# Tuning a minibinder against a PucR helix-turn-helix protein

The target is a PucR C-terminal helix-turn-helix domain-containing protein from Nocardioides.

Target sequence: MRHVAVSDPRGSIAYSDLGVERILALDDNVGEVERLIDDWLGELLSYDDGHGTDLVPTLATYLDLGGRYDDTARELSVHRNTLRYRFGRIAEISDHDLADVDTRLNLHLALRAWRFRRAPRR

Starting binder: MEELSEEEREEYRALLDLAFAILLSIYSGDESVSLEEIFEEILSSIDSDSPNVARRIRRLKDAFRRYMERLRRRRR

However plausible they look, all the structures and binding effects here are computed predictions, not measurements.

## Around the target's Phe116 and Leu24

How should Leu24Val compare with the starting design?

Prediction: binding is likely comparable, so the starting design stays. Binder Leu24, on helix 1, rests against target Phe116, and valine does the same. Either hydrophobic side chain seems adequate here.

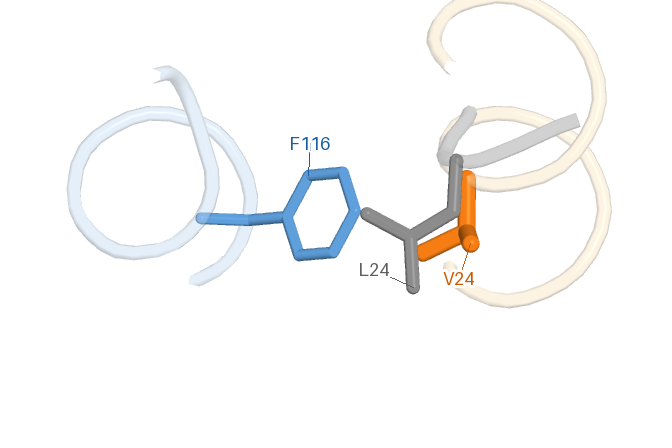
Leu24Val beside target Phe116, with the old side chain in gray, the new one in orange and target residues in blue. Only one of the repeated predictions is pictured each time, with dashes for its possible hydrogen bonds; some don't hold up in repeat predictions, and the text doesn't count them.

Which way does Tyr67Leu shift affinity?

Prediction: sharply downward. Binder Tyr67, on helix 3, lies against target Leu24 and Asn29. With leucine there, the binder cannot be placed reliably on the target. A broad, flat ring may cover this spot better than a branched chain.

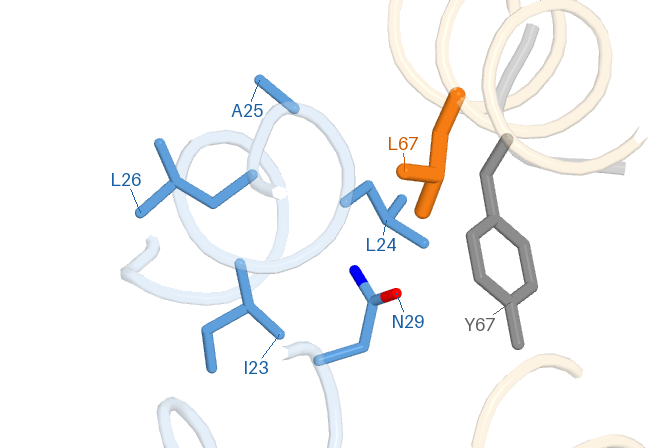
Tyr67Leu overlaid on the earlier complex, near target Leu24, Ala25 and Asn29.

Would you expect Leu4Pro with Tyr67His to loosen the binder's hold?

Prediction: yes, it loosens. Binder Leu4, in the opening loop, only grazes target Val101, and proline makes no lasting contact. His67 still meets target Leu24 and Asn29, though with a smaller, more polar ring. Either mutation could be responsible.

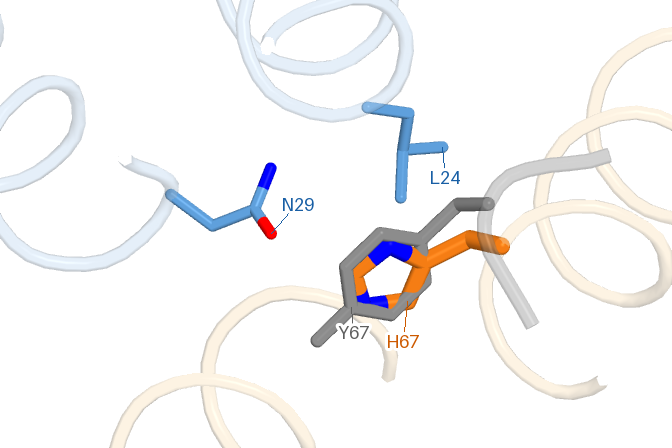
Tyr67His next to target Leu24 and Asn29.

Does pairing Ile26Gln with Arg56Ile hurt binding?

Prediction: yes, badly. Binder Ile26 sits on helix 1 among target Leu24, Asn29, Val30 and Val33, while Arg56 on helix 3 just brushes Ser16, Leu18, Glu21 and Asp102. The mutant has no dependable bound arrangement. A polar amide in that largely hydrophobic cluster is a plausible cause, but the mutations are not separated.

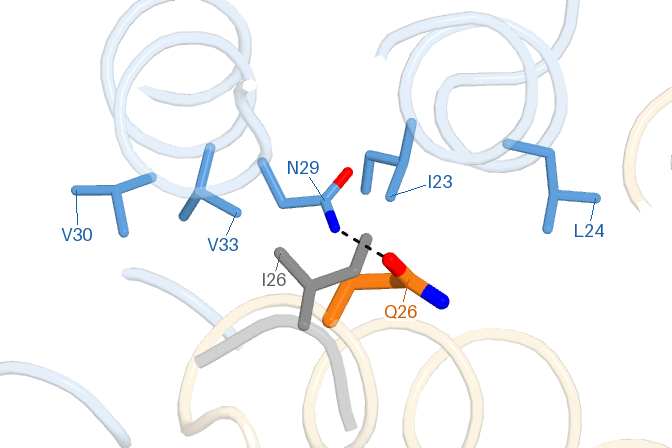
Ile26Gln among target Ile23, Leu24, Asn29, Val30 and Val33.

If we introduce Ala63Ser and Arg70Tyr, should the binder improve?

Prediction: no, expect a steep decline. Both helix 3 residues engage target Leu24, Ala63 through packing and Arg70 through a hydrogen bond to its backbone. The mutant's position on the target becomes uncertain. Serine adds polarity at a nonpolar contact, and tyrosine may be unable to reproduce arginine's bond; either could matter.

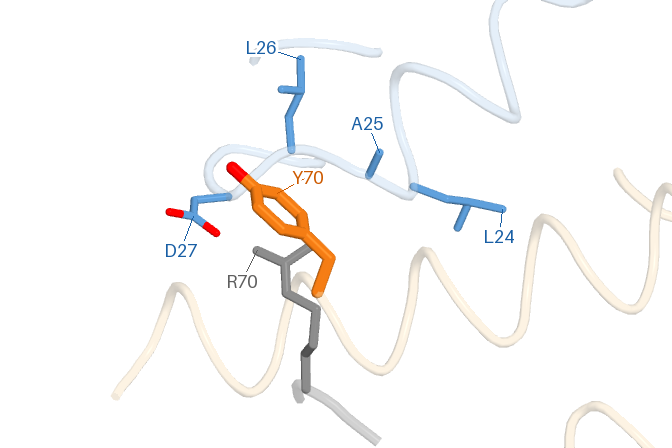
Arg70Tyr overlaid on the earlier complex, beside target Leu24, Ala25, Leu26 and Asp27.

## The middle of the binding face

Up, down or flat: binding after Leu16Tyr?

Prediction: down. Binder Leu16, on helix 1, nestles against target Leu105, His108, Leu109 and Arg112. Tyrosine still packs on the first three and hydrogen-bonds to Arg112, and binder Glu8 picks up target Val101. But binder Asp17 loses its salt bridge to Arg112, and binder Phe20 loses Leu109 and Phe116. The bulkier ring appears to gain its bond at its neighbors' expense.

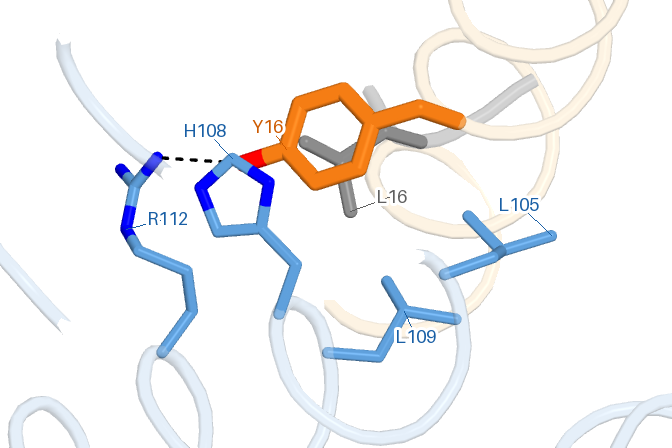
Leu16Tyr against target Leu105, His108, Leu109 and Arg112.

How should Leu15Ala compare with the best design so far?

Prediction: binding is likely much impaired. Binder Leu15, on helix 1, leans on target Leu105, and the alanine mutant yields no convincing complex. A methyl group is probably too short to preserve this hydrophobic contact.

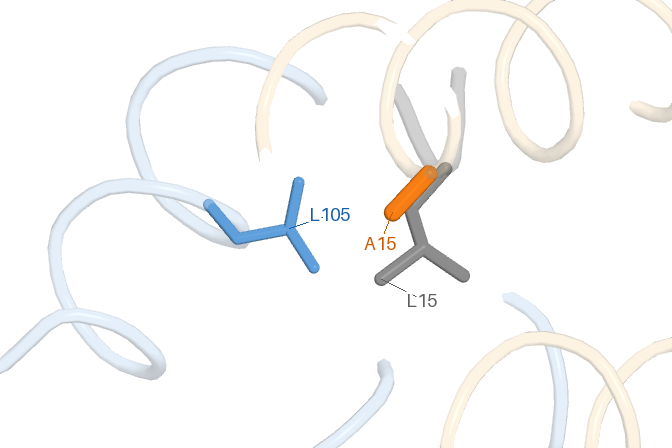
Leu15Ala next to target Leu105.

Which way does Leu23Ile shift affinity?

Prediction: upward, making this mutant the best design so far. Binder Leu23, on helix 1, touches target Val20, Val33 and Leu109. Isoleucine keeps Val33 and Leu109 and trades Val20 for Ala113. The side chains are equal in size and similarly hydrophobic, so the gain probably comes from shape, with isoleucine branching closer to the backbone. Ile23 is carried forward.

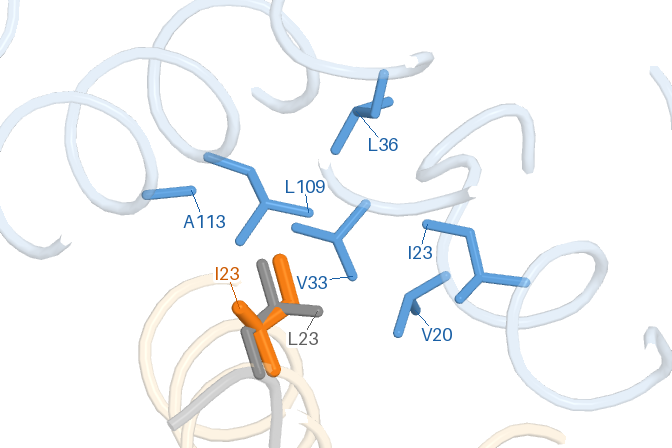
Leu23Ile amid target Val20, Val33, Leu36, Leu109 and Ala113.

Would you expect Leu16Ala with Leu24Met to loosen the hold?

Prediction: yes, greatly. In the best design so far, binder Leu16 contacts target His108, Leu109 and Arg112, and binder Leu24 contacts Phe116. The mutant cannot be docked with any assurance. Since position 24 tolerates valine, the hollow left by Ala16 is the likelier culprit, although methionine is never tested alone.

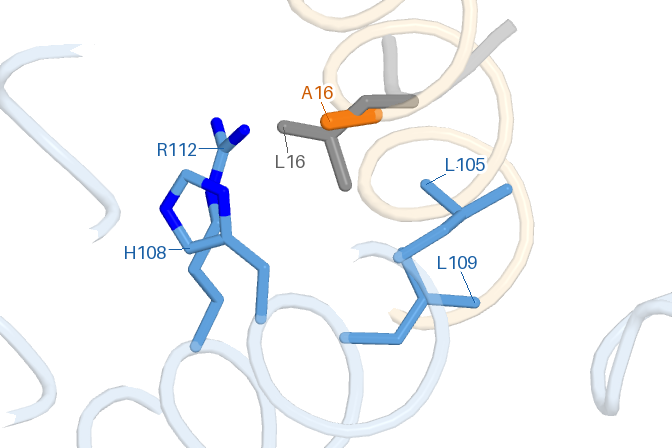
Leu16Ala facing target Leu105, His108, Leu109 and Arg112.

Does Tyr67Phe hurt binding?

Prediction: yes, it hurts. Phenylalanine touches target Leu24 and Asn29 just as tyrosine does, so the contacts do not explain the drop. The missing hydroxyl seems to contribute something. Still, the predicted cost is smaller than with leucine earlier, consistent with a preference for a ring.

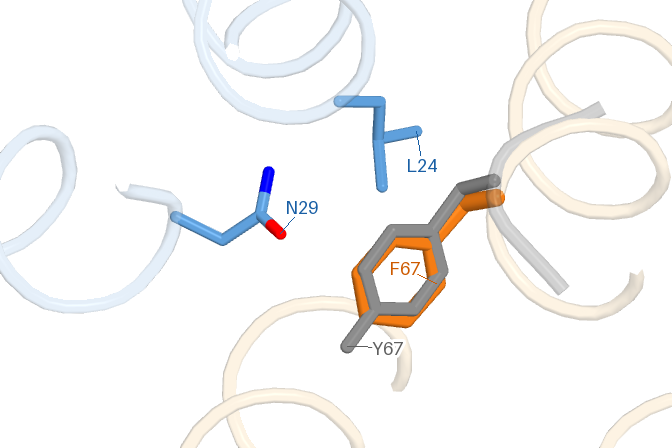
Tyr67Phe beside target Leu24 and Asn29.

If we introduce Ile23Phe, should the binder improve?

Prediction: no, expect a large decline. Binder Ile23 fits between target Val33, Leu109 and Ala113, whereas phenylalanine leaves the binder with no clear seat. Leucine and isoleucine both fit here, so the pocket probably lacks room for a rigid aromatic ring.

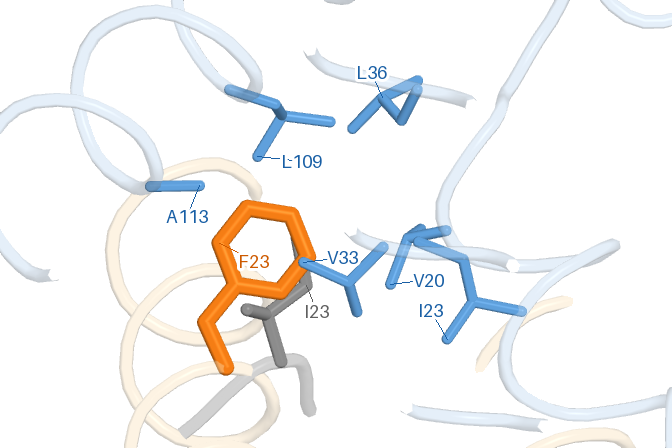
Ile23Phe amid target Val20, Val33, Leu36, Leu109 and Ala113.

Up, down or flat: binding after Leu16Tyr with Arg56Tyr?

Prediction: far down. Binder Leu16 rests on target His108, Leu109 and Arg112, while binder Arg56 now lies against target Tyr15 and forms a salt bridge with Asp102. No trustworthy complex emerges for the mutant. Tyr16 alone is unfavorable in the starting design, and removing arginine's charge may compound the problem.

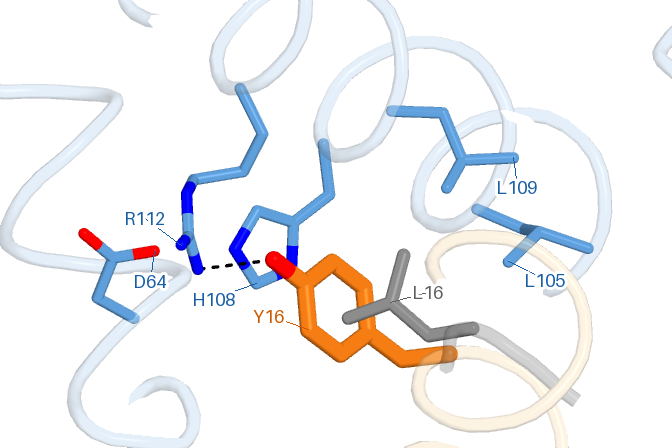
Leu16Tyr near target Leu105, His108, Leu109 and Arg112.

## Around the target's His108

How should Tyr12Phe with Asp17Ile compare with the best design so far?

Prediction: binding is likely severely impaired. On helix 1, binder Tyr12 packs against target Val101, Arg104, Leu105 and His108, hydrogen-bonding to His108 and the Arg104 backbone. Binder Asp17 forms a salt bridge with target Arg112. The mutant's binding mode is unresolved. Neither new side chain can make those polar interactions, and we cannot tell which loss matters more.

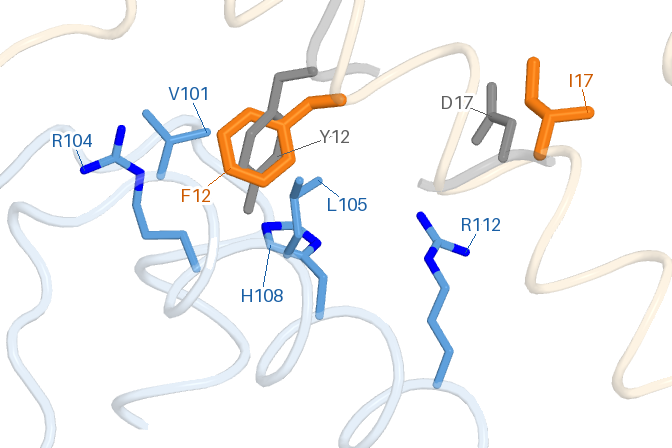
Tyr12Phe and Asp17Ile with target Val101, Arg104, Leu105, His108 and Arg112.

Which way do Tyr12His and Ala19Ser together shift affinity?

Prediction: upward, and this becomes the best design so far. Binder His12 gives up target Val101 and the bond to the Arg104 backbone, but still packs against Arg104, Leu105 and His108 and hydrogen-bonds to His108. Further along helix 1, Ser19 keeps alanine's contact with target Leu109 and adds Val20.

Elsewhere, binder Leu4 reaches target Arg104, and binder Arg9 rests on target Arg68 and hydrogen-bonds to the Gly66 backbone. A smaller polar ring may let this end of the binder settle closer, but neither mutation can be credited alone. Both are carried forward.

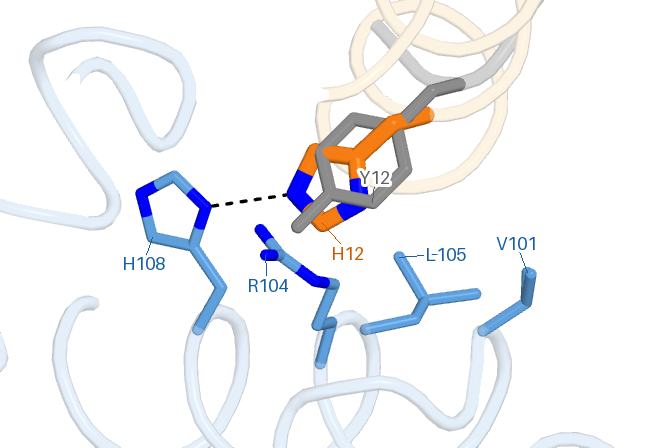
Tyr12His beside target Val101, Arg104, Leu105 and His108.

## The rim and the Phe116 patch

Would you expect Ser28Asp with Arg72Glu to loosen the hold?

Prediction: yes, it loosens. Neither binder position, 28 on helix 1 or 72 on helix 3, holds a stable target contact before or after, though binder Leu60 loses touch with target Glu21. Local contacts offer little explanation. The added negative charge might be unwelcome near the target's acidic residues.

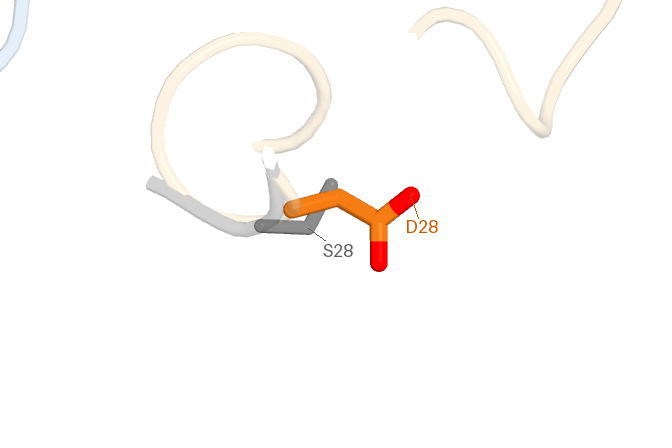
Ser28Asp, with no target residue near enough to be drawn.

Does pairing Phe20Val with Tyr67Phe hurt binding?

Prediction: yes, substantially. Binder Phe20, on helix 1, spans target Leu109, Arg112 and Phe116, but valine reaches only Arg112. Phe67 retains target Leu24 and Asn29. Binder Arg74 gains a salt bridge to target Asp27, while binder Ile26 loses Val33. Phe67 alone costs less in an earlier design, suggesting that the shrunken side chain at 20 adds to the damage.

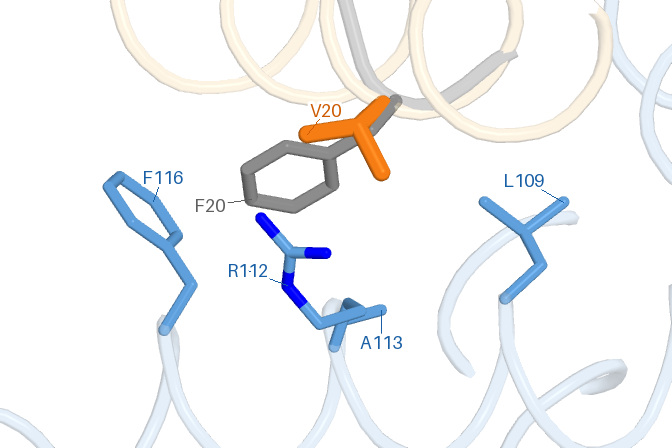
Phe20Val facing target Leu109, Arg112, Ala113 and Phe116.

If we introduce Tyr27Val and Ser28Asp, should the binder improve?

Prediction: no, expect a decline. Binder Tyr27, on helix 1, covers target Val30, Val33 and Phe116 and hydrogen-bonds to Glu34. Valine keeps only Val33 and Phe116. Asp28 touches Phe116, which serine does not, and binder Ile26 again loses Val33. Losing tyrosine's reach and hydroxyl is a reasonable explanation, though Asp28 may share the blame.

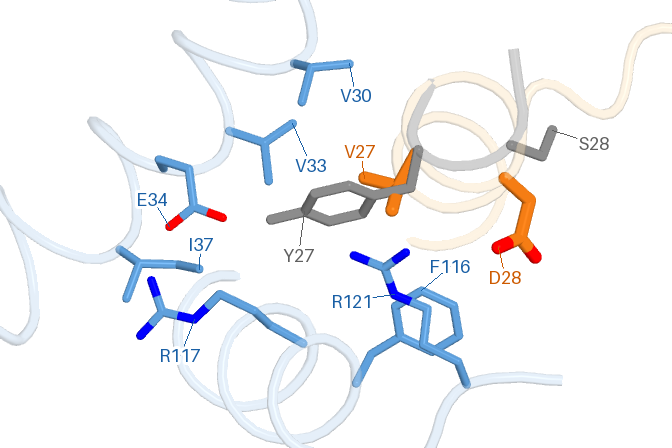
Tyr27Val and Ser28Asp near target Val30, Val33, Glu34 and Phe116.

## The whole interface

The best design overall carries Tyr12His, Ala19Ser and Leu23Ile. Its predicted binding is far better than the starting design's, and its interface is modelled with confidence.

Final binder: MEELSEEEREEHRALLDLSFAIILSIYSGDESVSLEEIFEEILSSIDSDSPNVARRIRRLKDAFRRYMERLRRRRR

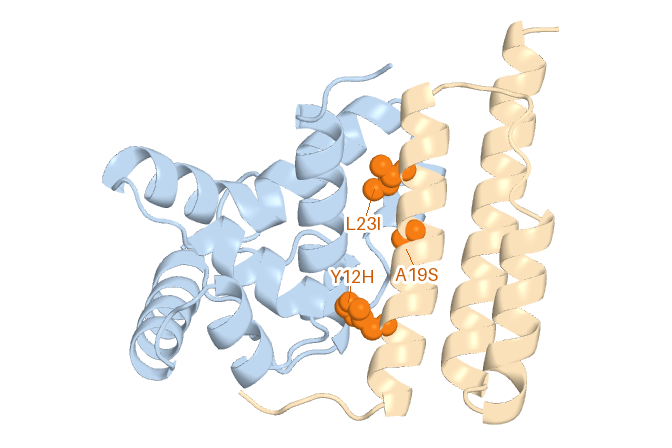
The final complex, with the target in pale blue, the binder in pale orange and the side chains that differ from the start as orange spheres.

The predictions favor a closely fitted hydrophobic face on binder helix 1. That means leucines at 15 and 16 against the target's Leu105–Leu109 stretch, isoleucine at 23 between target Val33, Leu109 and Ala113, and leucine or valine at 24 against Phe116. Paired mutations also argue, less directly, for keeping binder Phe20 and Ile26.

Around that face, the models favor rings that can also hydrogen-bond: histidine at 12 against target His108, tested together with a small serine at 19; tyrosine at 27 toward target Glu34; and tyrosine at 67 over target Leu24 and Asn29. On helix 3, the final design also keeps Ala63 against target Leu24, Arg70 bonded to that residue's backbone and Arg56 paired with Asp102, though none is tested alone.

The predictions argue against aromatic bulk at binder positions 16 and 23, trimming the hydrophobic face to alanine, and replacing Tyr67 with leucine or phenylalanine. More tentatively, they discourage removing polar anchors or adding negative charge at the rim.